# Nanobody design against a HEAT repeat protein

The target is a HEAT repeat domain-containing protein from unclassified Spirochaetota.

Target sequence, possibly a single domain: MERNMKKFFIAIMSVMLMSTLLYSADKSAKQYIADLDPAKDEAVIVAAADWCGKEKEKGAISSLTALCTDSREAVRLHAVMALGYIGKEDAVDALNKRLLTDESAEVRYAAVLATVRIGSKKSLEAWKEAKEKENDPFIKDFLVKMEEKARGK

Starting nanobody, numbered sequentially along the chain: EVQLLESGGGLVQPGGSLRLSCAASGRTDGIWRMGWFRQAPGKGREFVATINLLGDNTYYGDSVKGRFTISRDNSKNTAYLQMNSLRAEDTAVYYCAAVKFGIDDVYDPSEYDYWGQGTQVTVSS

The predicted pose of the binder on its target:
């Protein structure tokens, strides 16, 4: 009885740990997407955006797109970065708008990188306009170098 | 147009390694994405790996994750597939694929516009 109970407890604990890991993974994806809520604290949103980008979570695209216009720079920045890592056409219109019009140079640069990662034809006009209008010399230099690299230079 | 030429295929023992190359020529400006697909006899074309222009957005087929690594050298217009820990199930013709702009479904061969002739990889004990 005692030895069989120890083996039984060890087996139960092993199954419970494995079940908890699997359940936490499923719950974590849904919870992270739910945390992409502008009513939440900045740190919560940023962590969720980073997780969704790292995991290339397609289910997060619409929420991340809405966060691209959040009043908080850190929220916009991390939403843009996440959309670039997810890498889907659905995000391109929002990213093009950020790279042309965001007041933060950091967000504009992140949006340029995100659109280059995606590579949509819809960004060709945005990149051309950004090269002409961008005042930040680092971003402008990147746009020139990116065009040269795309031509195999 | 864009022409793709694969090389580096061959016969290898299980557990071995091969490195495939795909050289792009012709009008190679703006090749945003390059990838690898494979086809074993009697099977459909299976997604293997894909990489964007910057090299920072990659996808792998589940059967090759952790064993294969895709990279590219834009100065040579060449993509590479490093294949480690090869198995009999990796035996196939490997095709290089490319597209000039980004695509939504990187796993779908119909989204890629340019294709190489293929190179045979045989993993046999």
């Amino acid at each position: 009885m005692e030895r069989n109970m120890k083996k039984f407890f060890i087996a139960i604990m092993s199954v419970m740990l494995m079940s908890t890991l699997l359940y936490s993974a499923d719950k974590s994806a849904k919870q992270y997407i739910a945390d992409l809520d502008p009513a939440k604290d900045e740190a919560v949103i940023v962590a969720a955006a980073d997780w969704c980008g790292k995991e290339k979570e397609k289910g997060a695209i619409s929420s991340l797109t809405a966060l691209c216009t959040d009043s908080r720079e850190a929220v916009r920045l991390h939403a843009v970065m996440a959309l670039g890592y997810i890498g889907k056409e659905d995000a391109v219109d929002a990213l093009n708008k950020r790279l042309l019009t965001d007041e933060s140079a950091e967000v504009r640069y992140a949006a340029v990188l995100a659109t280059v990662r995606i590579g949509s034809k819809k960004s060709l006009e945005a990149w051309k306009e950004a090269k002409e209008k961008e005042n930040d010399p680092f971003i402008k230099d990147f746009l020139v170098k990116m065009e040269e690299k795309a031509r195999g230079k | 147009e864009v022409q793709l030429l694969e090389s580096g295929g061959g016969l290898v023992q299980p557990g071995g390694s091969l490195r495939l190359s795909c050289a792009a020529s012709g009008r190679t400006d703006g090749i945003w994405r390059m990838g690898w697909f494979r086809q074993a006899p009697g099977k459909g074309r299976e997604f293997v790996a894909t990489i964007n222009l910057l090299g920072d957005n990659t996808y792998y087929g589940d059967s090759v994750k952790g064993r294969f690594t895709i990279s590219r050298d834009n100065s040579k217009n060449t993509a590479y597939l490093q294949m480690n820990s090869l198995r009999a199930e990796d035996t196939a013709v490997y095709y290089c694929a490319a597209v000039k702009f980004g695509i939504d479904d990187v796993y779908d061969p119909s989204e890629y516009d340019y294709w190489g002739q293929g190179t045979q990889v045989t993993v046999s004990s």

All structures and outcomes here are computed predictions, not measurements.

## Trial 1: L54F

Q: What does L54F do in the binder's CDR2 loop?

A: It is predicted to destabilize the complex. Leu54 packs against target Val116, whereas the Phe variant cannot be placed reliably. A rigid ring may fit this hydrophobic spot less well than leucine. The starting sequence remains the working design.

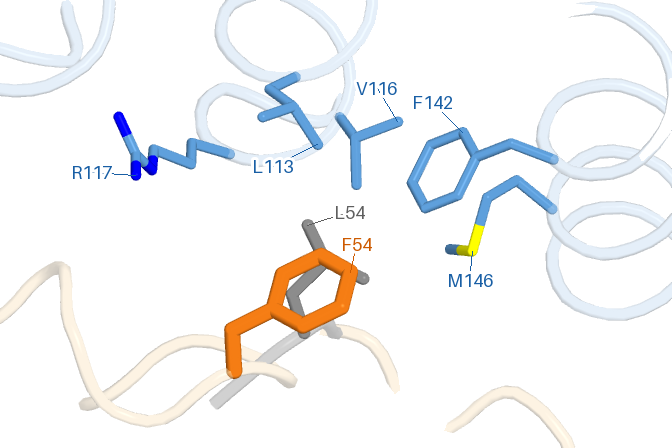
L54F near target Leu113, Val116 and Arg117, with the old side chain gray, the new one orange and target residues blue. In every panel, a dashed line is a polar contact in that particular model; a bond that most other predictions lack is treated as absent in the text.

## Trial 2: N52M/L54F/V99A/I103V

Q: How does L54F fare alongside N52M in CDR2 and V99A/I103V in CDR3?

A: The variant scores below the working design and is dropped. Originally, binder Asn52 grazes target Arg117, Ile103 grazes target Gly87, and Val99 makes no lasting contact. The new pose is uncertain. L54F could account for the loss, but the others are not tested separately here.

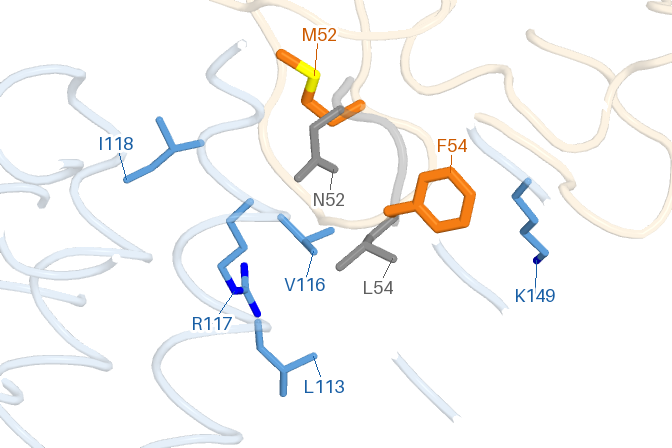
L54F and N52M near target Val116, Arg117 and Ile118.

## Trial 3: F101L

Q: What happens with F101L in CDR3?

A: The variant is predicted to bind more weakly and is set aside. Binder Phe101 lies against target Lys121 and Leu124, and with Leu no dependable pose emerges. Leucine is also hydrophobic, so the ring's broad, flat face probably matters.

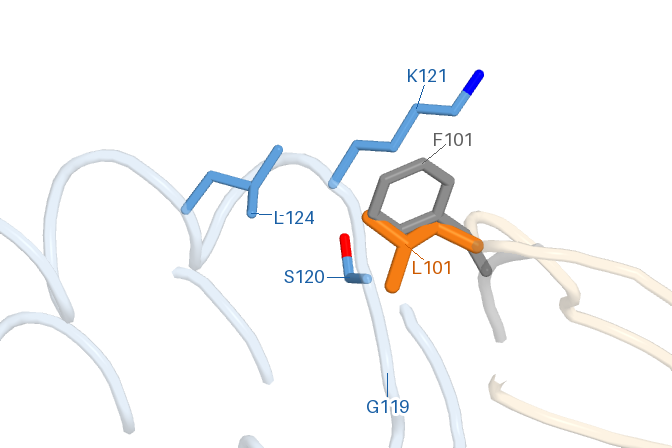
F101L beside target Lys121 and Leu124.

## Trial 4: D56P

Q: What is the effect of D56P in CDR2?

A: It is predicted to destabilize the complex, so Asp56 stays. This binder residue packs against target Arg117 and forms a salt bridge with it. Proline removes the charge and constrains the backbone, either of which could explain the loss and the variant's uncertain placement.

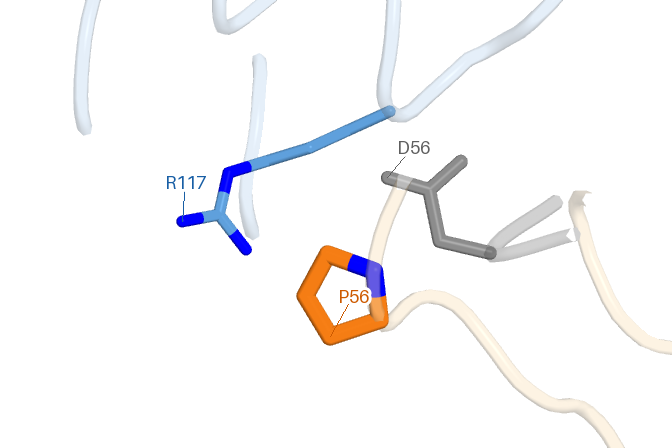
D56P beside target Arg117.

## Trial 5: L54W/N57R/F101R/I103L

Q: How does L54W/N57R/F101R/I103L, spanning CDR2 and CDR3, compare?

A: It scores below the working design and is discarded. It alters the binder's packing at Leu54 and Phe101, the light contact at Ile103, and Asn57, which hydrogen-bonds to the backbone of target Tyr85. The new pose is unresolved. Added arginines may suit this basic surface poorly, though no replacement is isolated.

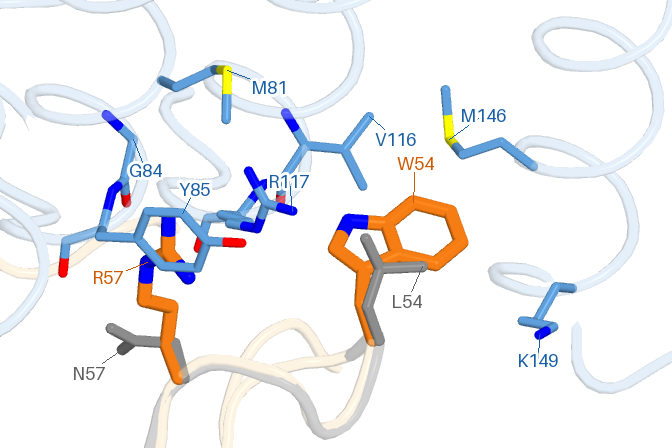
L54W and N57R overlaid on the earlier pose, near target Tyr85, Val116 and Arg117.

## Trial 6: V99A

Q: What does V99A do by itself near the base of CDR3?

A: It is predicted to stabilize the complex and joins the working design. Neither Val nor Ala here contacts the target consistently, so contacts do not explain the gain. The smaller side chain may let the loop settle more comfortably.

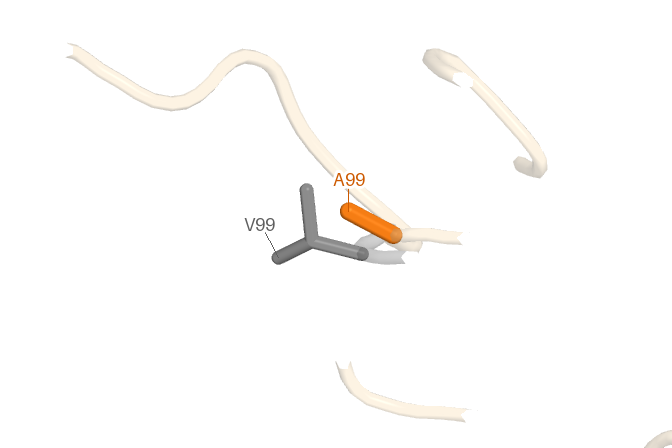
V99A, with no target residue close enough to be drawn.

## Trial 7: G30L

Q: How does the design respond to G30L in CDR1?

A: It scores about level with the working design, so Gly30 stays. The glycine shares a backbone hydrogen bond with target Ala150, while Leu only brushes that residue. The bond therefore seems dispensable, or its loss is offset.

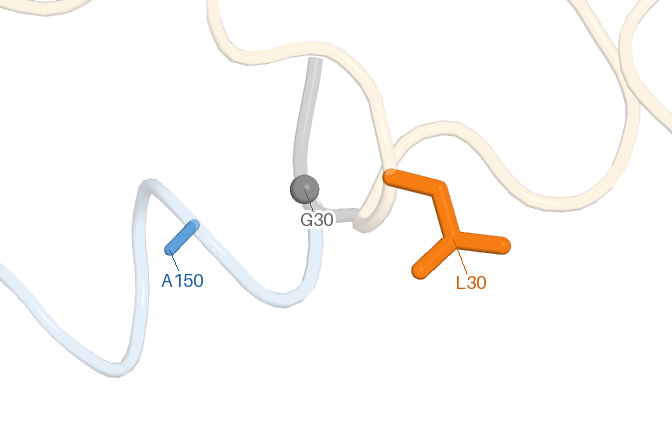
G30L beside target Ala150.

## Trial 8: D29F

Q: What follows from D29F, also in CDR1?

A: The variant is predicted to bind much more weakly and is dropped. Binder Asp29 rests against target Arg151, and with Phe the binding arrangement becomes uncertain. A small acidic residue plausibly suits this positively charged end of the target better than a bulky ring.

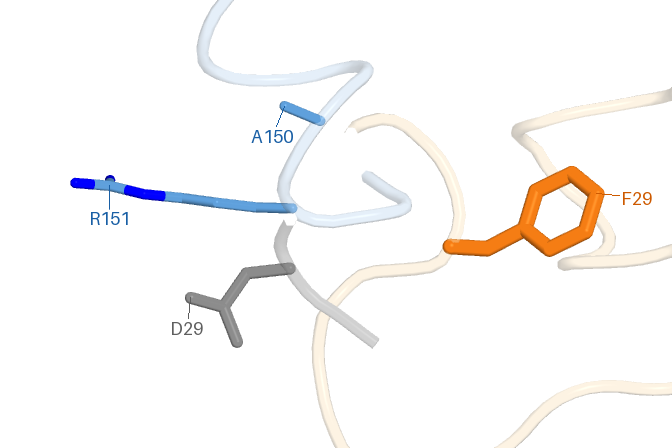
D29F overlaid on the earlier pose, near target Ala150 and Arg151.

## Trial 9: T28S/I31V/D56E/Y59F

Q: What do the conservative replacements T28S/I31V in CDR1 and D56E/Y59F in CDR2 do together?

A: They are predicted to destabilize the complex and are not kept. Binder Glu56 preserves the salt bridge to target Arg117, and Phe59 packs on target Lys56 as Tyr did. Ser28 loses a faint contact with target Ala150, and position 31 still makes no steady contact. Binder Asp104 now lies near target Glu89, a possible repulsion, but no single cause is clear.

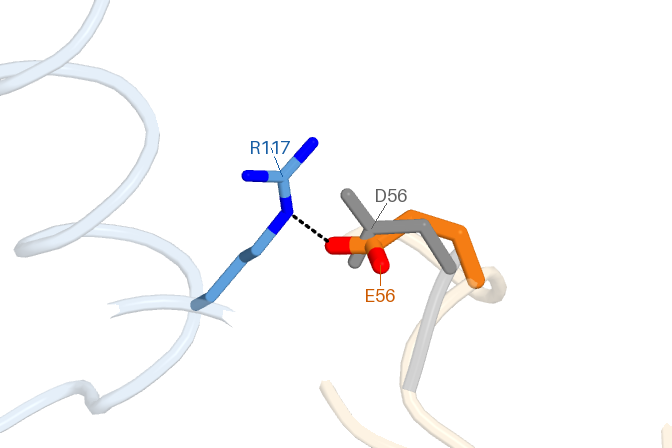
D56E beside target Arg117.

## Trial 10: G30D/I31V/L54M/Y59N

Q: Where does G30D/I31V/L54M/Y59N, in CDR1 and CDR2, leave the design?

A: It scores far below the working design, which is retained. Binder Gly30 had bonded to target Ala150, Leu54 had packed on target Val116, and Tyr59 on target Lys56, while Ile31 had no lasting contact. The variant has no trustworthy pose. Disturbing several contacts at once may be too costly.

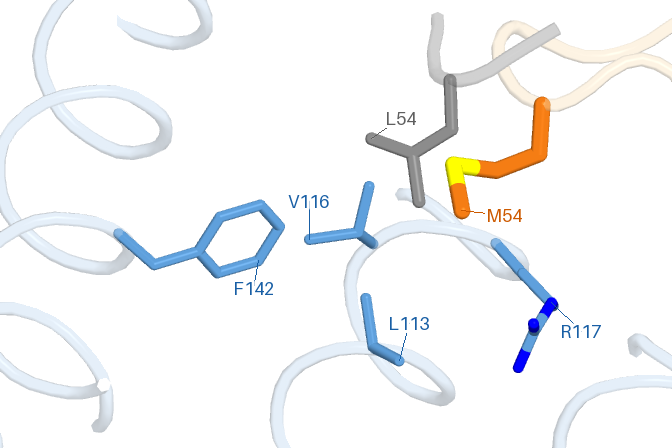
L54M near target Leu113, Val116, Arg117 and Phe142.

## Trial 11: N52S/L53F/Y59I/F101W

Q: What comes of N52S/L53F/Y59I in CDR2 with F101W in CDR3?

A: Predicted binding is much weaker, and the set is rejected. Binder Leu53 had packed on target Ala150, and the other positions had met target Arg117, Lys56 and the Lys121/Leu124 patch. The larger rings at 53 and 101 may crowd the interface, but the pose is too uncertain to tell.

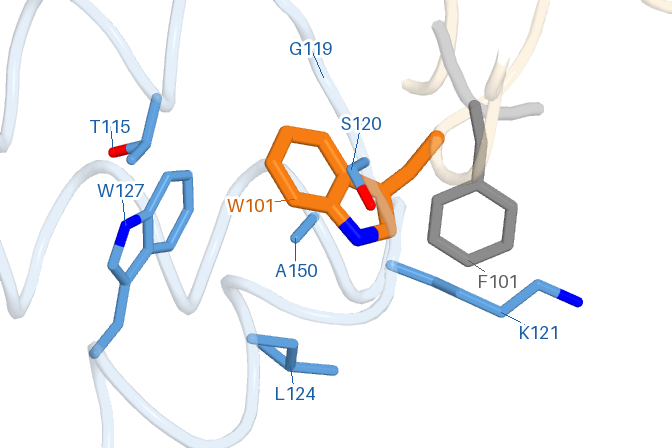
F101W near target Lys121, Leu124, Trp127 and Ala150.

## Trial 12: N52D

Q: What does N52D do in CDR2?

A: It is predicted to stabilize the complex greatly and enters the working design. Binder Asp52, like Asn, only grazes target Arg117, but a nearby negative charge plausibly complements that arginine.

The pose also shifts. Binder Asp29 gains a backbone hydrogen bond to target Lys149, Trp32 packs on that lysine, and Arg33 hydrogen-bonds to the backbone of target Arg117. Binder Asp56 stops packing on Arg117, and Asp104 loses its hydrogen bonds to target Lys88 and Glu89. The gain may come from this wider rearrangement.

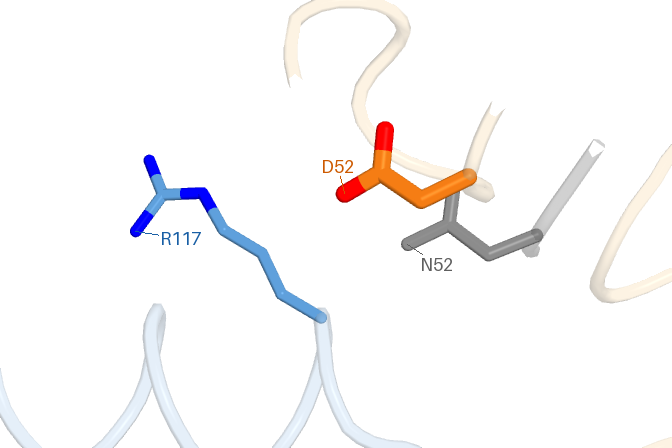
N52D beside target Arg117.

## Trial 13: L54F

Q: How does L54F fare in the shifted pose?

A: The variant is predicted to bind more weakly, so Leu54 stays. The leucine now packs on target Leu113, Val116 and Arg117. Phe keeps these and reaches target Phe142, while binder Asp52 gains a salt bridge to Arg117. However, binder Leu53 loses target Met146, and Asn57 loses its bond to target Gly84, among other shifts. The ring seems to gain contacts at its neighbors' expense.

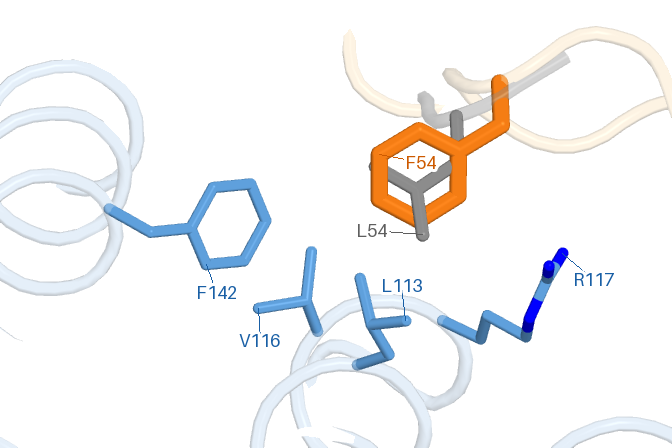
L54F among target Leu113, Val116, Arg117 and Phe142.

## Trial 14: R33W

Q: What is the effect of R33W in CDR1?

A: It scores far below the working design and is dropped. Binder Arg33 hydrogen-bonds to the backbone of target Arg117 and Ile118, whereas the Trp variant cannot be positioned with confidence. Arginine's long, flexible side chain can reach backbone carbonyls in a way that a rigid indole probably cannot.

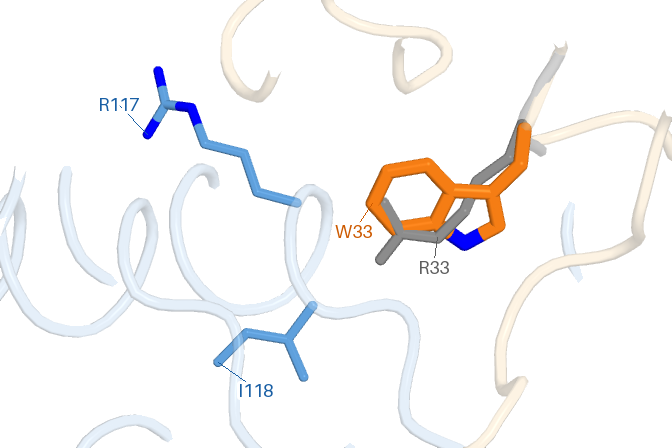
R33W overlaid on the earlier pose, near target Arg117 and Ile118.

## Trial 15: T58P

Q: What happens with T58P in CDR2?

A: Predicted binding is about unchanged, and the replacement is not adopted. Binder Pro58 keeps the backbone hydrogen bond to target Lys56, so the threonine side chain appears unnecessary. Elsewhere, changes may cancel: binder Asp52 gains packing on target Arg117, Leu53 trades target Lys149 for Val116, and Arg33 loses its bond to target Ile118.

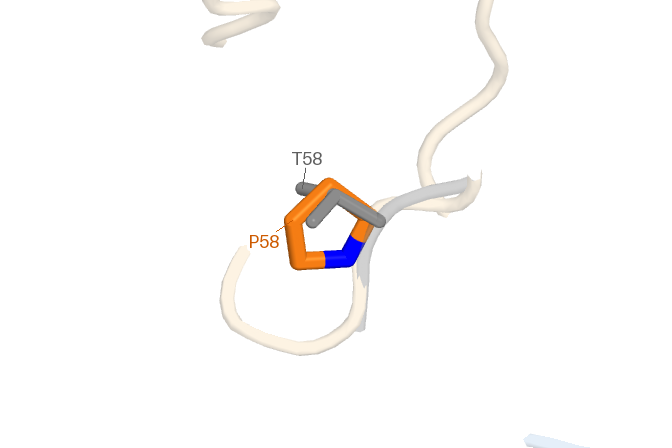
T58P, with no target residue close enough to be drawn.

## Trial 16: D29G/I31T/Y59Q/F101H

Q: How does D29G/I31T/Y59Q/F101H, touching all three CDRs, compare?

A: It is predicted to destabilize the complex severely and is discarded. In the working design, binder Asp29 and Ile31 meet target Lys149, Tyr59 packs on target Lys56, and Phe101 covers target Gly119, Ser120, Lys121, Leu124, Trp127 and Ala150. The variant's pose is unreliable. A smaller, more polar histidine may fill that broad patch poorly, though the other replacements could contribute.

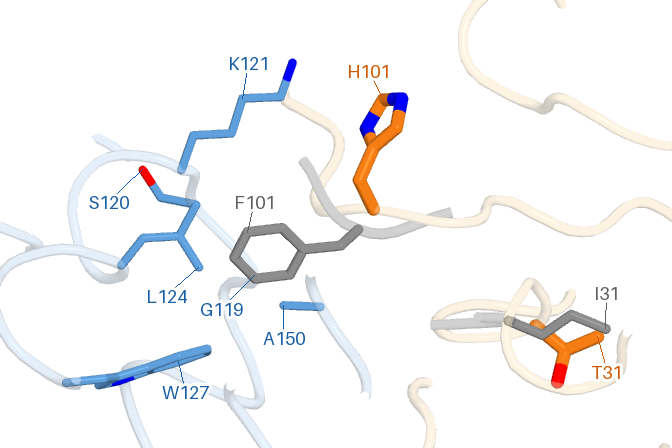
F101H and I31T overlaid on the earlier pose, near target Lys121, Leu124, Trp127 and Ala150.

## Trial 17: G30A/T58P/K100R/I103V

Q: What results from G30A in CDR1, T58P in CDR2 and K100R/I103V in CDR3?

A: The variant is predicted to bind more tightly and becomes the working design. Binder Ala30 loses glycine's slight contacts with target Lys149 and Gly152, and Pro58 now only skims target Lys56. Position 100 still has no steady contact, and Val103 brushes target Ile118 and Gly119 as Ile did.

Elsewhere, binder Arg27 gains a hydrogen bond to the backbone of target Gly152, Asp52 packs on target Arg117, and Arg33 loses its bond to target Ile118. The benefit may come indirectly through loop shape, and no single replacement can be credited.

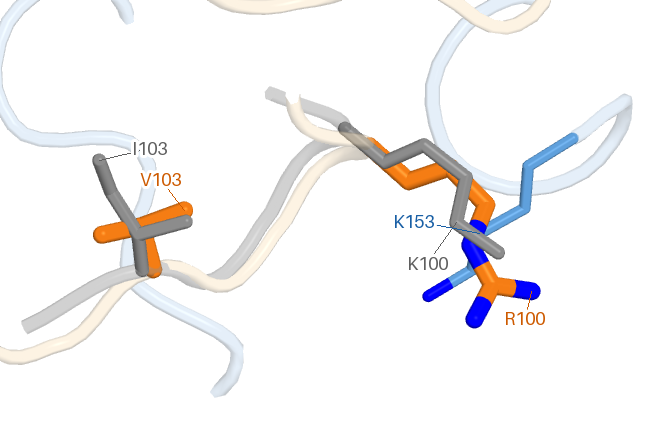
I103V and K100R, with target Lys153.

## Trial 18: R33W

Q: What does R33W do in this updated design?

A: Predicted binding is again much weaker, so Arg33 stays. Binder Trp33 packs on target Arg117 but gives up the hydrogen bond to its backbone. Although binder Asn57 gains packing on Arg117, Asp52 loses it, Ile31 loses its bond to target Lys149, and Leu53 leaves target Met146. Bulk appears to be a poor substitute for this polar link.

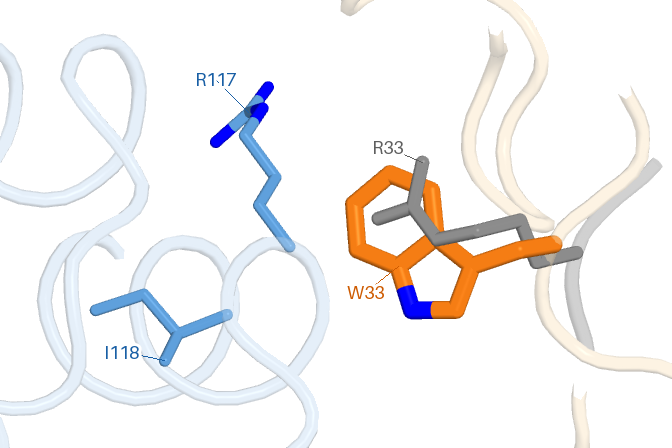
R33W beside target Arg117 and Ile118.

## The resulting design

The best design carries G30A/N52D/T58P/V99A/K100R/I103V. It scores far above the starting nanobody, and its interface is predicted with confidence.

Final sequence: EVQLLESGGGLVQPGGSLRLSCAASGRTDAIWRMGWFRQAPGKGREFVATIDLLGDNPYYGDSVKGRFTISRDNSKNTAYLQMNSLRAEDTAVYYCAAARFGVDDVYDPSEYDYWGQGTQVTVSS

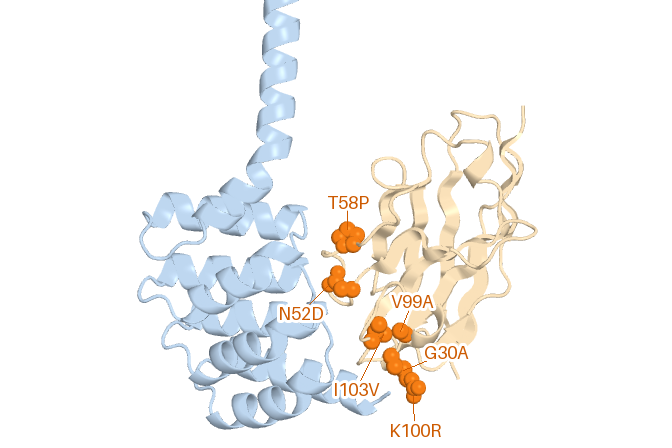
The whole final complex, with the target pale blue, the binder pale orange and side chains that differ from the start as orange spheres.

## What this target wants from a binder

The predictions favor polar partners around target Arg117: Asp at binder position 52, the largest gain, Asp56 for a salt bridge, and Arg33 for a hydrogen bond to its backbone.

They also favor hydrophobic side chains that fit the target's helices. Binder Leu54 meets target Leu113 and Val116, and Phe101 covers the patch around target Leu124 and Trp127. Binder Trp32 and Leu53 both pack on target Met146 and Lys149, though neither is tested alone.

At the edges, binder Arg27, Asp29 and Ile31 hydrogen-bond to target Gly152 or Lys149, Gly102 bonds to target Gly119, and Asn57 and Tyr59 engage target Lys56. Ala is favored over Val at binder position 99, while positions 30 and 58 tolerate some change.

The predictions argue against Phe at binder positions 29 and 54, Trp at 33, Pro at 56 and Leu at 101. Added bulk and extra contacts are no help in these models when they appear to displace neighboring interactions.